# An antibody Fv against a Verrucomicrobiota nucleotidyl transferase domain

A tryptophan on a target helix, followed directly by a proline, was the most distinctive residue of this mostly helical site. The target was a polymerase nucleotidyl transferase domain-containing protein from Verrucomicrobiota, possibly just one domain of it. All structures and binding outcomes here were computed predictions, and none was measured in an assay.

Target sequence: MKARRLIREDTLRDPRYPAHKIADQLLPYLRVLVEQFQPHRVILFGSYAYGQPNRDSDVDLLIIKELRQSPLKEAIAIRQAWWPVRKVSASLPFDLLVIDEAGHRERLEHAAGFYDRAVSEGLTLA

Starting Fv: VH: EVQLVQSGAEVKKPGSSVKVSCKASGYTISKGGTHWVRQAPGQSLEWIGYILPLLDLIDYNQKFKNRATLTVDNPTNTAYMELSSLRSEDTAFYYCVNKIAVDYYWGQGTLVTVSS VL: DIQLTQSPSTLSASVGDRVTITCRASESVTYEGDNYLTWFQQKPGKAPKLLMYAGSILASGVPSRFSGSGSGTEFTLTISSLQPDDFATYYCQQNNKGPWSFGQGTKVEVK

Predicted complex (target, then binder):
């Protein structure tokens, strides 16, 4: 499977999950994220995965990738790369958590409540 | 390593057209955005437009919308900027700029001189 | 269109000086908490080089004597102790709204 198959569009569009309501808006963001940052895994969590989102709800993404800089700066870099998406899609209120494989493993070992739920009940989109 | 190599300098007459090429290596040009920017001698930078094939997006500075054409040729991994109806004030260095995430890769520049 | 105005247009300085360059935007280049303001350095006969993005984040390989600050419509580039390699022209650039726009440049010259 090549990079184009990393986005699980069928999962995103599945009407059982609240995320399907924003699938068309979210997909261009995911394409840029996957192609330009080559993440190991992208997990949608929070209300768009297993809750009741409203218009003020964040789009919560857990992004597991190799880090070239601090996690905070990685999140900023992703937002910077998204500027052209605003020409083809509506703005979405993202909340980004960027970590590497070591940080992912460490957080799983510490059994943090929201993190465990994000990984077990979240939607793996890429 | 990402490198952008542009075509050589050109001397053009008013009213003609120029097509500048920008060949990428170390990177697939259609995955990022290619910007075209020009700089007249001794002056600031001026954005011509942007092409991002990943999103089927082409956007032009209004100043150039009717004269500039941006394309990408995937088989040769090359971006092109064509500017028509050339005038003396189009004399400038023309740069392709490939933006990948937050990284900026600039071509070496192409001098286009428009004189009669 | 967003216009960027740099101040000063030309600056004479000596090695070791603290240099401050400002960039003022005609409308905000901050969007949802992120600054869409980039700084470039350009030397004669060369293409511009990325210095920092998001108003303050240094590009790879840029020395720590360079720093940036600001939000909204006003941004500052500071060189804490000018070095011989820093004599160049500096440009701010925004991409919060198309078209991309550049400041007119600030030339930093030997006093």
């Amino acid at each position: 499977m090549k990079a184009r198959r990393l986005i699980r569009e069928d999962t995103l569009r599945d009407p059982r999950y609240p995320a399907h309501k924003i699938a068309d808006q979210l997909l261009p963001y995911l394409r840029v994220l996957v192609e330009q940052f080559q993440p190991h895994r992208v997990i949608l969590f929070g209300s768009y995965a297993y809750g009741q989102p409203n218009r003020d709800s964040d789009v919560d993404l857990l992004i597991i990738k190799e880090l070239r800089q601090s996690p905070l700066k990685e999140a900023i870099a992703i937002r910077q790369a998204w500027w052209p998406v605003r020409k083809v899609s509506a703005s979405l209120p993202f909340d980004l958590l960027v970590i590497d494989e070591a940080g992912h493993r460490e957080r799983l070992e510490h059994a943090a409540g929201f993190y465990d739920r994000a990984v077990s009940e979240g939607l793996t989109l890429a | 390593e990402v490198q952008l190599v542009q075509s050589g300098a050109e001397v053009k007459k008013p009213g003609s057209s120029v097509k500048v090429s920008c060949k990428a290596s170390g990177y697939t040009i259609s995955k990022g955005g290619t910007h075209w920017v020009r700089q007249a001698p001794g002056q600031s930078l001026e954005w011509i437009g942007y092409i991002l094939p990943l999103l089927d997006l082409i956007d032009y500075n209004q100043k150039f919308k009717n004269r500039a054409t941006l394309t990408v040729d995937n088989p040769t991994n090359t971006a092109y900027m064509e500017l028509s109806s050339l005038r003396s004030e189009d004399t400038a260095f023309y740069y392709c700029v490939n933006k990948i995430a937050v990284d900026y890769y600039w071509g070496q520049g192409t001098l286009v001189t428009v004189s009669s | 269109d967003i216009q960027l105005t740099q101040s000063p247009s030309t600056l004479s300085a000596s090695v070791g000086d603290r240099v401050t360059i400002t960039c003022r935007a005609s409308e905000s280049v901050t969007y949802e908490g992120d600054n869409y303001l980039t700084w470039f350095q350009q030397k004669p006969g060369k293409a511009p080089k990325l210095l920092m993005y998001a108003g303050s984040i240094l590009a790879s390989g840029v020395p720590s004597r360079f720093s940036g600050s600001g939000s909204g419509t006003e941004f500052t580039l500071t060189i804490s102790s000018l070095q011989p390699d820093d004599f160049a022209t500096y440009y701010c650039q925004q991409n919060n709204k198309g078209p991309w726009s550049f400041g007119q440049g600030t030339k930093v010259e030997v006093k």

Heavy-chain residues carry the prefix H:, light-chain residues L:, and target residues no prefix. Numbering runs sequentially along each chain and follows no antibody scheme.

In the starting model, that tryptophan, W83, touched both chains. The heavy chain covered P84 and the stretch from P28 to F37, while the light chain reached I76, R79, R86 and S91. Each trial was compared with the parent sequence, meaning the best design up to that point.

## The light chain around Q69, I76 and Q80

Trial 1 made L:Y53R, replacing a framework tyrosine that hydrogen-bonded to Q69. The substitution probably left the binder holding the target less tightly. Arginine kept the bond to Q69, but H:V102 lost its packing on Q80 and L:Y36 its hydrogen bond to the R79 backbone. The tyrosine ring may have supported these neighbours in a way that a flexible, charged chain could not.

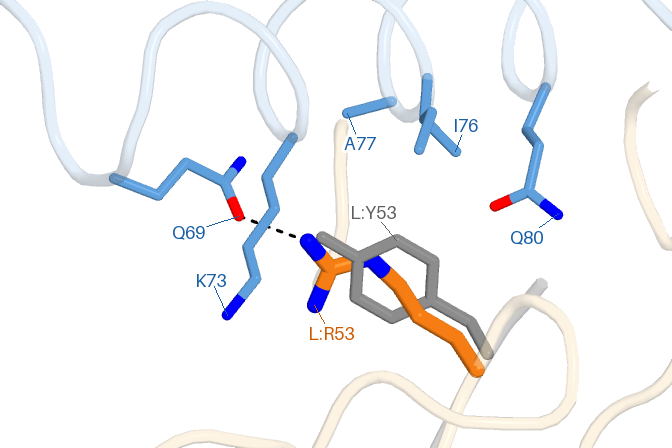
L:Y53R near Q69, I76 and Q80, with the old side chain in gray, the new one in orange and target residues in blue. Here and below, any dashes link polar atoms that lie close in one sampled model; the text follows the consensus of the predictions, so the two can differ.

Trial 2 made L:Y36N in CDR-L1, where tyrosine hydrogen-bonded to the R79 backbone and packed against Q80 and W83. The predicted effect on binding was strongly negative. The variant could not be placed on the target with confidence. Asparagine can form hydrogen bonds, but it presumably lacked the reach and broad surface of the ring.

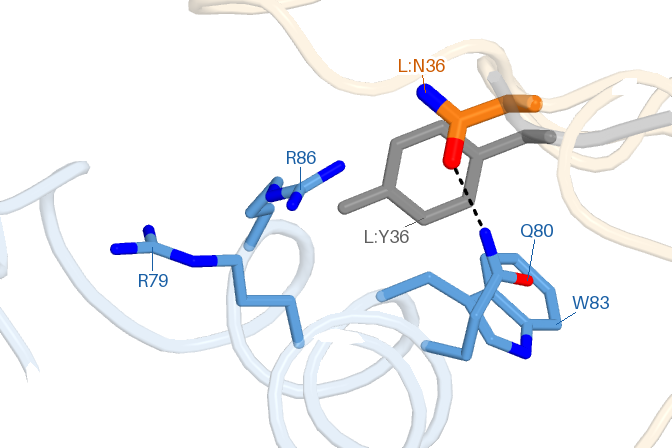
L:Y36N with R79, Q80, W83 and R86.

Trial 3 made L:A54L at a CDR-L2 alanine that only grazed I76 and Q80. Were it adopted, the target would be expected to be held far more weakly. No reliable bound arrangement emerged. The alanine's faint contact may have concealed a space too tight for a larger side chain.

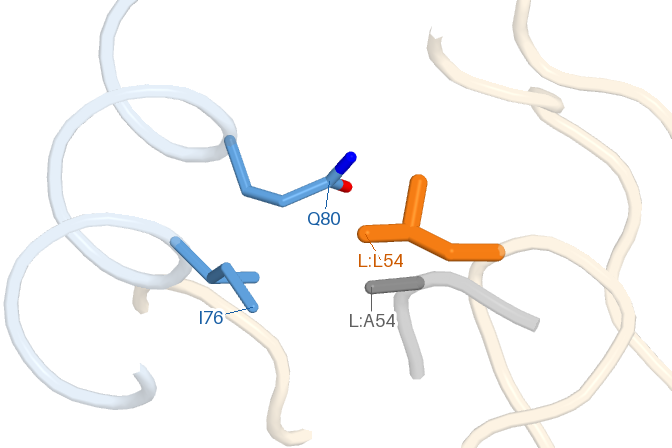
L:A54L beside I76 and Q80.

## CDR-H2 at P28, V32 and V85

Trial 4 made H:L55Y, changing a leucine that rested on the nonpolar patch of P28, V32 and V85. The variant was predicted to lose much of its affinity. Its position on the target was uncertain, so no new contacts could be assigned. A long, rigid ring with a hydroxyl tip probably fitted this patch poorly.

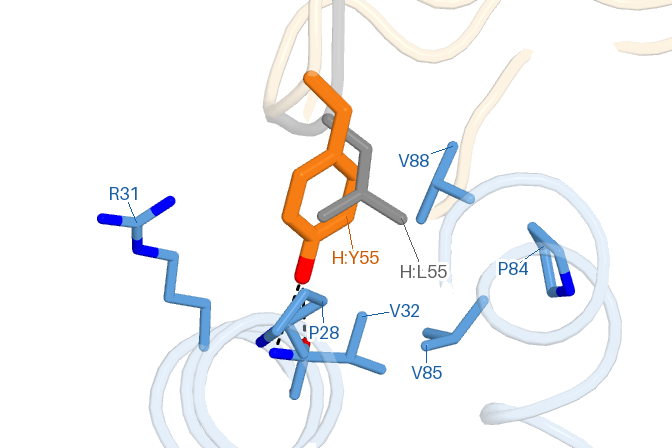
H:L55Y among P28, V32, P84 and V85.

## CDR-L1 between R79 and R86

Trial 5 made L:Y36E at the tyrosine that lay against Q80 and W83 and bonded to the R79 backbone. In the model, it appeared to impair binding. Glutamate formed a salt bridge with R86, but the tyrosine's contacts disappeared, along with H:V102 packing on Q80 and a hydrogen bond from L:N96 to R86. The charge pair apparently could not make up for the ring, and it may have competed with L:N96 for the arginine.

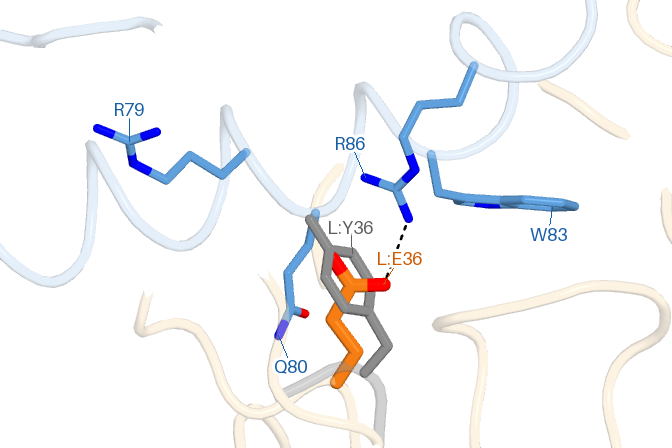
L:Y36E with R79, Q80, W83 and R86.

Trial 6 made L:Y36G, removing the side chain that touched R79, Q80 and W83. This probably left the binder attached far less tightly. Glycine made no lasting contact, and the Fv shifted on the target. H:H35 and H:Y50 came off W83, and H:L52 came off P84. These heavy-chain losses suggested that the tyrosine helped to seat the whole Fv.

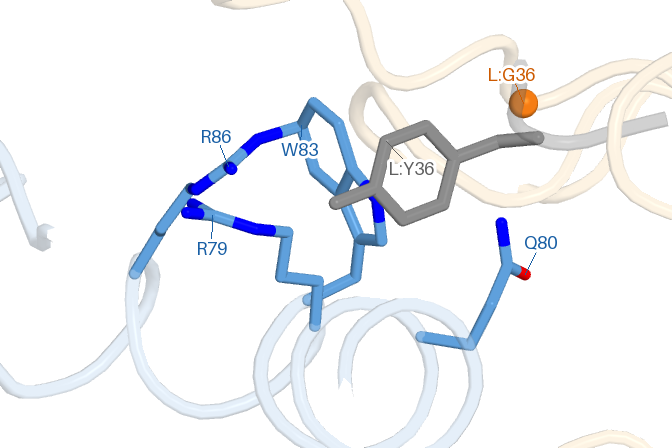
L:Y36G with R79, Q80, W83 and R86.

## The heavy chain at Q36 and F37

Trial 7 made H:A101V in CDR-H3, where alanine packed on F37 and hydrogen-bonded through its backbone to Q36. The computed effect on binding was negative. Valine still touched F37, but the backbone bond was gone and the adjacent H:V102 no longer packed on Q80. Branching so close to the backbone may have pushed the loop out of position.

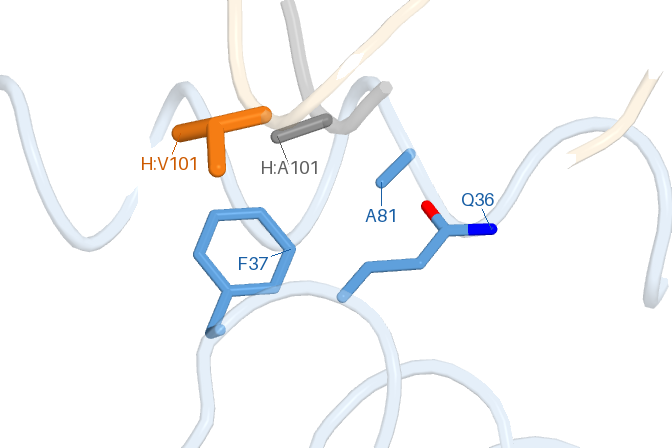
H:A101V near Q36, F37 and A81.

Trial 8 made H:G32T at a CDR-H1 glycine in marginal contact with Q36. With this substitution, the target was predicted to be held more weakly. Threonine also only brushed Q36, while H:L52 lost P84, H:A101 lost its bond to Q36 and L:Y36 lost its bond to R79. Glycine may have allowed a loop shape, or a close approach between loops, that threonine disturbed.

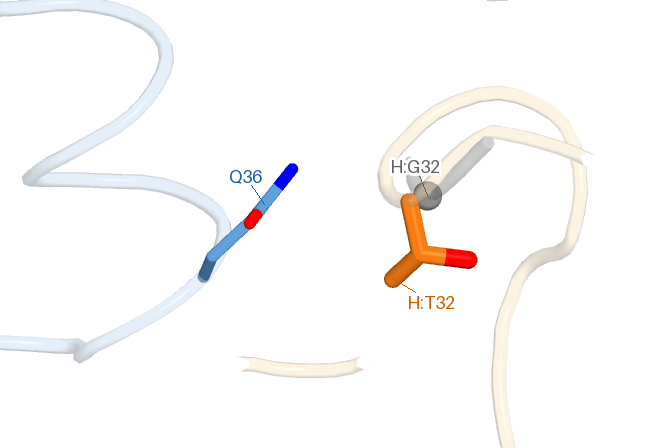
H:G32T beside Q36.

## CDR-H2 from V32 to K87

Trial 9 made H:L55S at the leucine covering P28, V32 and V85. The variant was expected to suffer a large loss of affinity. As with tyrosine, no trustworthy complex was obtained. Serine was presumably too small and polar to cover the patch, and the two results together suggested a need for an aliphatic side chain of about leucine's size.

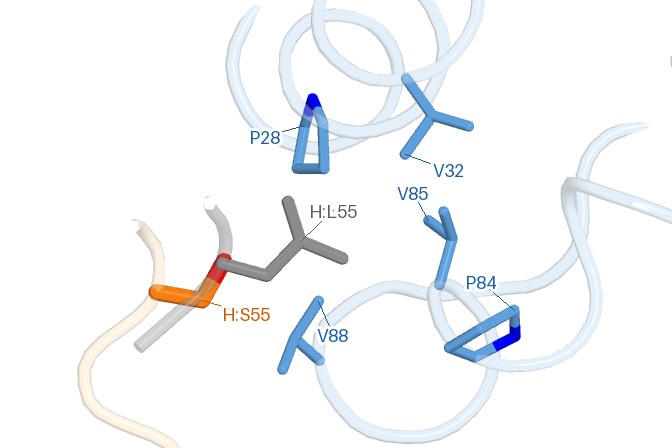
H:L55S, with the variant laid onto the earlier design's pose, near P28, V32, P84 and V85.

Trial 10 made H:D59S, replacing an aspartate that packed against K87 and formed a salt bridge with it. Modelled binding appeared essentially unaffected, and the parent sequence was kept. Serine made only slight contact with K87, and H:H35 lost its packing on W83. The salt bridge probably contributed little overall, as is common when water competes for both charges.

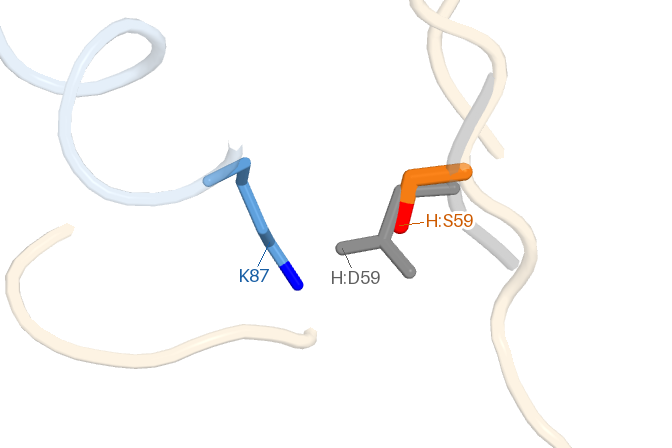
H:D59S beside K87.

## CDR-L1 against W83

Trial 11 made L:Y36T at the tyrosine spanning Q80, W83 and the R79 backbone. The binder probably held the target less tightly as a result. Threonine still packed on W83, and L:Y53 gained contact with I76. However, L:E32 lost its hydrogen bond to S91, L:D34 its packing on R79 and L:N35 its backbone bond to Q80. Touching the tryptophan was apparently not enough to keep the rest of CDR-L1 in place.

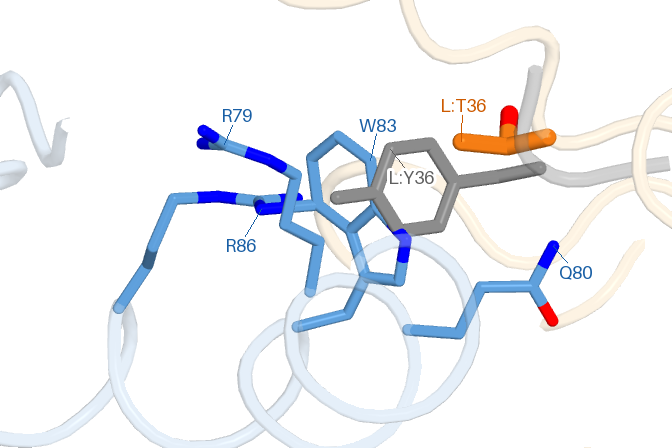
L:Y36T with R79, Q80, W83 and R86.

## CDR-H2 along R31, V32 and E35

Trial 12 made H:L54D, changing a leucine that lay across R31, V32 and E35. Its predicted effect on binding was severely negative. Aspartate sat near the like charge of E35, and the neighbouring H:L55 lost V32. Although R31 might have seemed a partner for an acid, the leucine had probably been using the hydrocarbon portions of these side chains. Repulsion and lost nonpolar packing could both have contributed.

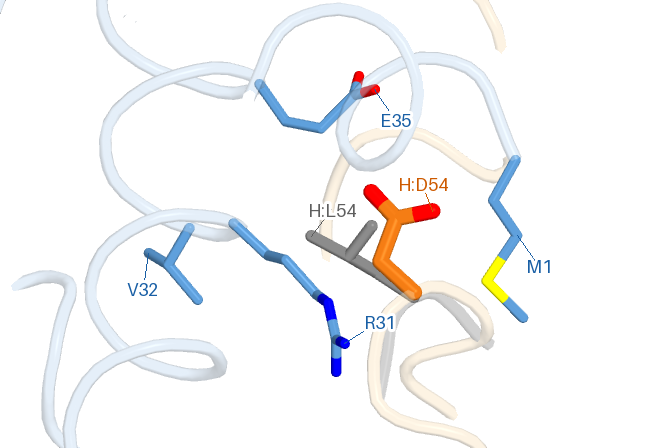
H:L54D near R31, V32 and E35.

## The light chain over Q80

Trial 13 made L:Y36Q, again replacing the ring that contacted R79, Q80 and W83. If it were adopted, a weaker hold on the target would be expected. Glutamine only skimmed Q80, W83 and R86. L:Y31 gained packing on S91 and L:N95 a hydrogen bond to Q80, but L:Y53 lost its bond to Q69. None of the replacements at L:Y36 had reproduced both the broad packing and the bond to R79, which likely explained why all fell short.

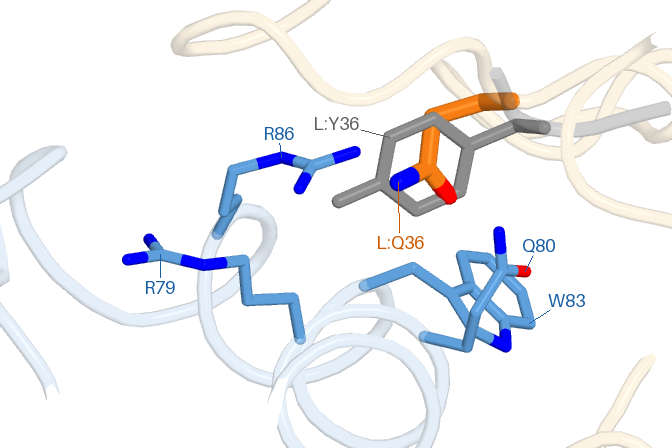
L:Y36Q with R79, Q80, W83 and R86.

Trial 14 made L:A54I at the alanine lightly touching I76 and Q80. The variant was predicted to lose affinity. Isoleucine packed on both residues, H:K99 gained a hydrogen bond to Q80, and H:A101 reached A77. Meanwhile H:L54 lost R31, H:A101 lost its backbone bond to Q36 and L:D34 lost its packing on R79. Extra bulk seemed to improve local contact at the expense of the wider fit. The contacts did not explain why leucine had fared worse still.

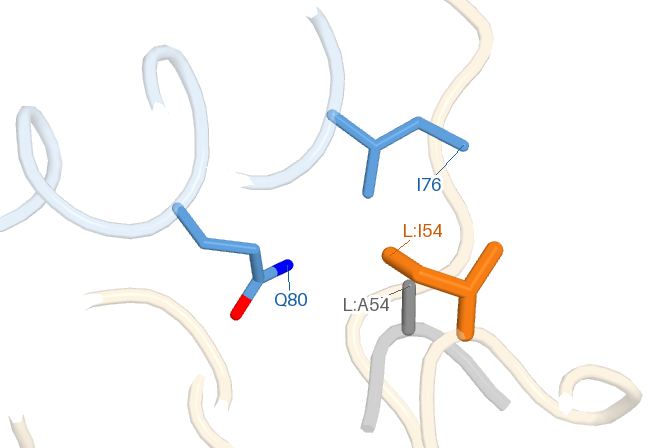
L:A54I beside I76 and Q80.

## Both chains around W83

Trial 15 made L:N95Q in CDR-L3, lengthening an asparagine that packed on W83. In the model, it appeared to enhance binding, and the variant became the parent sequence. Glutamine touched Q80 and W83 only lightly, so the contacts did not account for the gain. The extra methylene may simply have let the amide settle more comfortably.

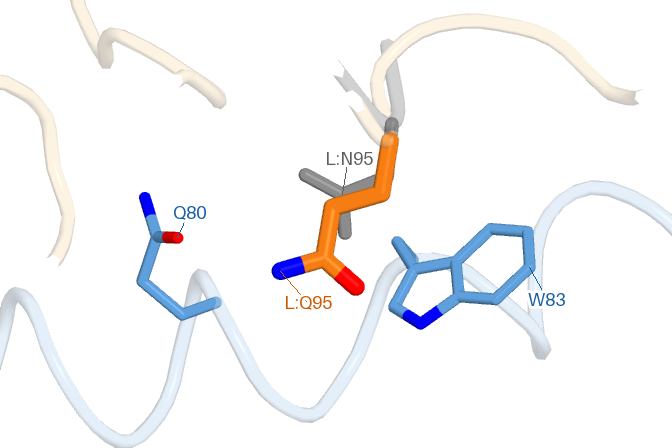
L:N95Q near Q80 and W83.

Trial 16 made H:Y50F on the new parent sequence, removing the hydroxyl from a CDR-H2 ring that packed on W83 and P84. The binder probably held the target about as tightly as before, and the substitution was not carried forward. Phenylalanine kept both contacts and also reached K87, where H:D59 gained packing too. The ring seemed to do the work here, with little need for the hydroxyl.

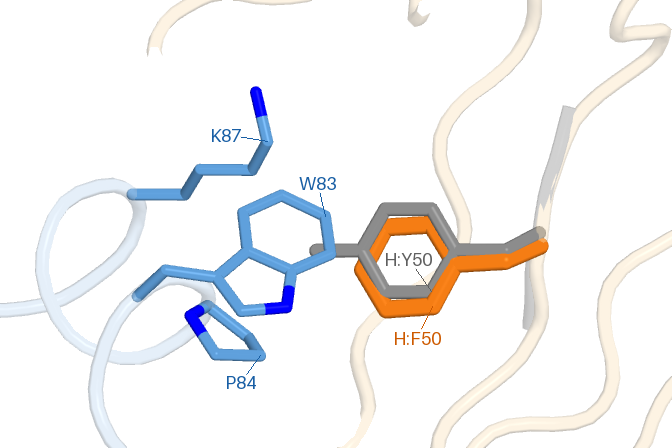
H:Y50F with W83, P84 and K87.

Trial 17 made H:K99Q at a CDR-H3 lysine that only brushed Q36 and Q80. The computed effect on binding was positive, and the substitution joined L:N95Q in the parent sequence. Glutamine hydrogen-bonded to W83, and H:D59 gained packing on K87, although H:L55 lost a contact with P84. An amide oxygen can accept a hydrogen bond from the indole NH, which lysine's charged amine cannot. Removing an apparently unpaired positive charge from the interface may also have helped.

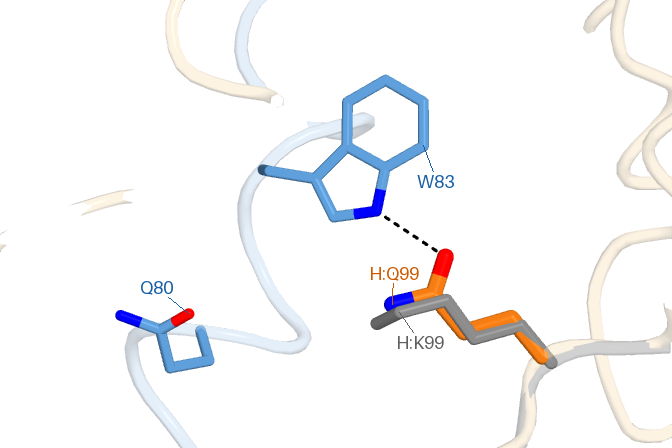
H:K99Q near Q80 and W83.

## The resulting interface

The best design overall was H:K99Q+L:N95Q. It was predicted to bind far better than the starting Fv, and its interface was modelled with confidence. In that model, L:Q95 packed on W83 and H:Q99 hydrogen-bonded to it.

Final Fv: VH: EVQLVQSGAEVKKPGSSVKVSCKASGYTISKGGTHWVRQAPGQSLEWIGYILPLLDLIDYNQKFKNRATLTVDNPTNTAYMELSSLRSEDTAFYYCVNQIAVDYYWGQGTLVTVSS VL: DIQLTQSPSTLSASVGDRVTITCRASESVTYEGDNYLTWFQQKPGKAPKLLMYAGSILASGVPSRFSGSGSGTEFTLTISSLQPDDFATYYCQQQNKGPWSFGQGTKVEVK

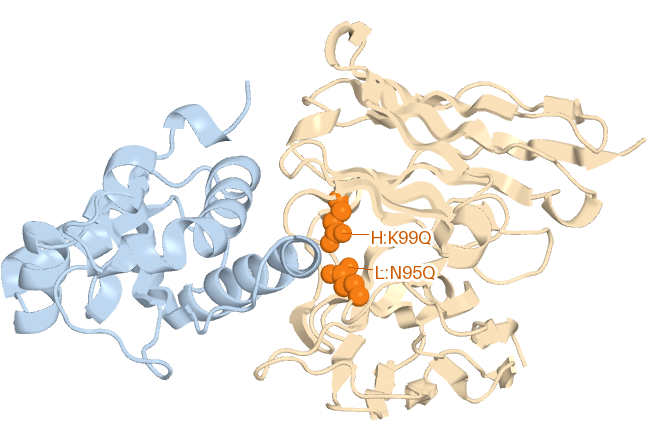
The whole final complex, with the target in pale blue, the binder in pale orange and the side chains that differ from the start as orange spheres.

## What this target wants from a binder

The predictions favored surrounding W83 with aromatic rings and neutral amides. That meant tyrosine at L:36, spanning Q80, W83 and the R79 backbone, either tyrosine or phenylalanine at H:50, and glutamine at both H:99 and L:95. They also favored leucine at H:54 and H:55 to cover V32 and its surroundings, and tyrosine over arginine at L:53.

Small residues were preferred at H:G32, H:A101 and L:A54, where added bulk was predicted to weaken binding, apparently by unsettling other contacts. The models also argued against an acid at H:54 beside E35, serine or tyrosine at H:55, and any smaller, nonaromatic replacement tried for L:Y36. Charge pairing offered little where it was tested: the salt bridge to K87 was dispensable, and a new one to R86 did not compensate for the lost ring.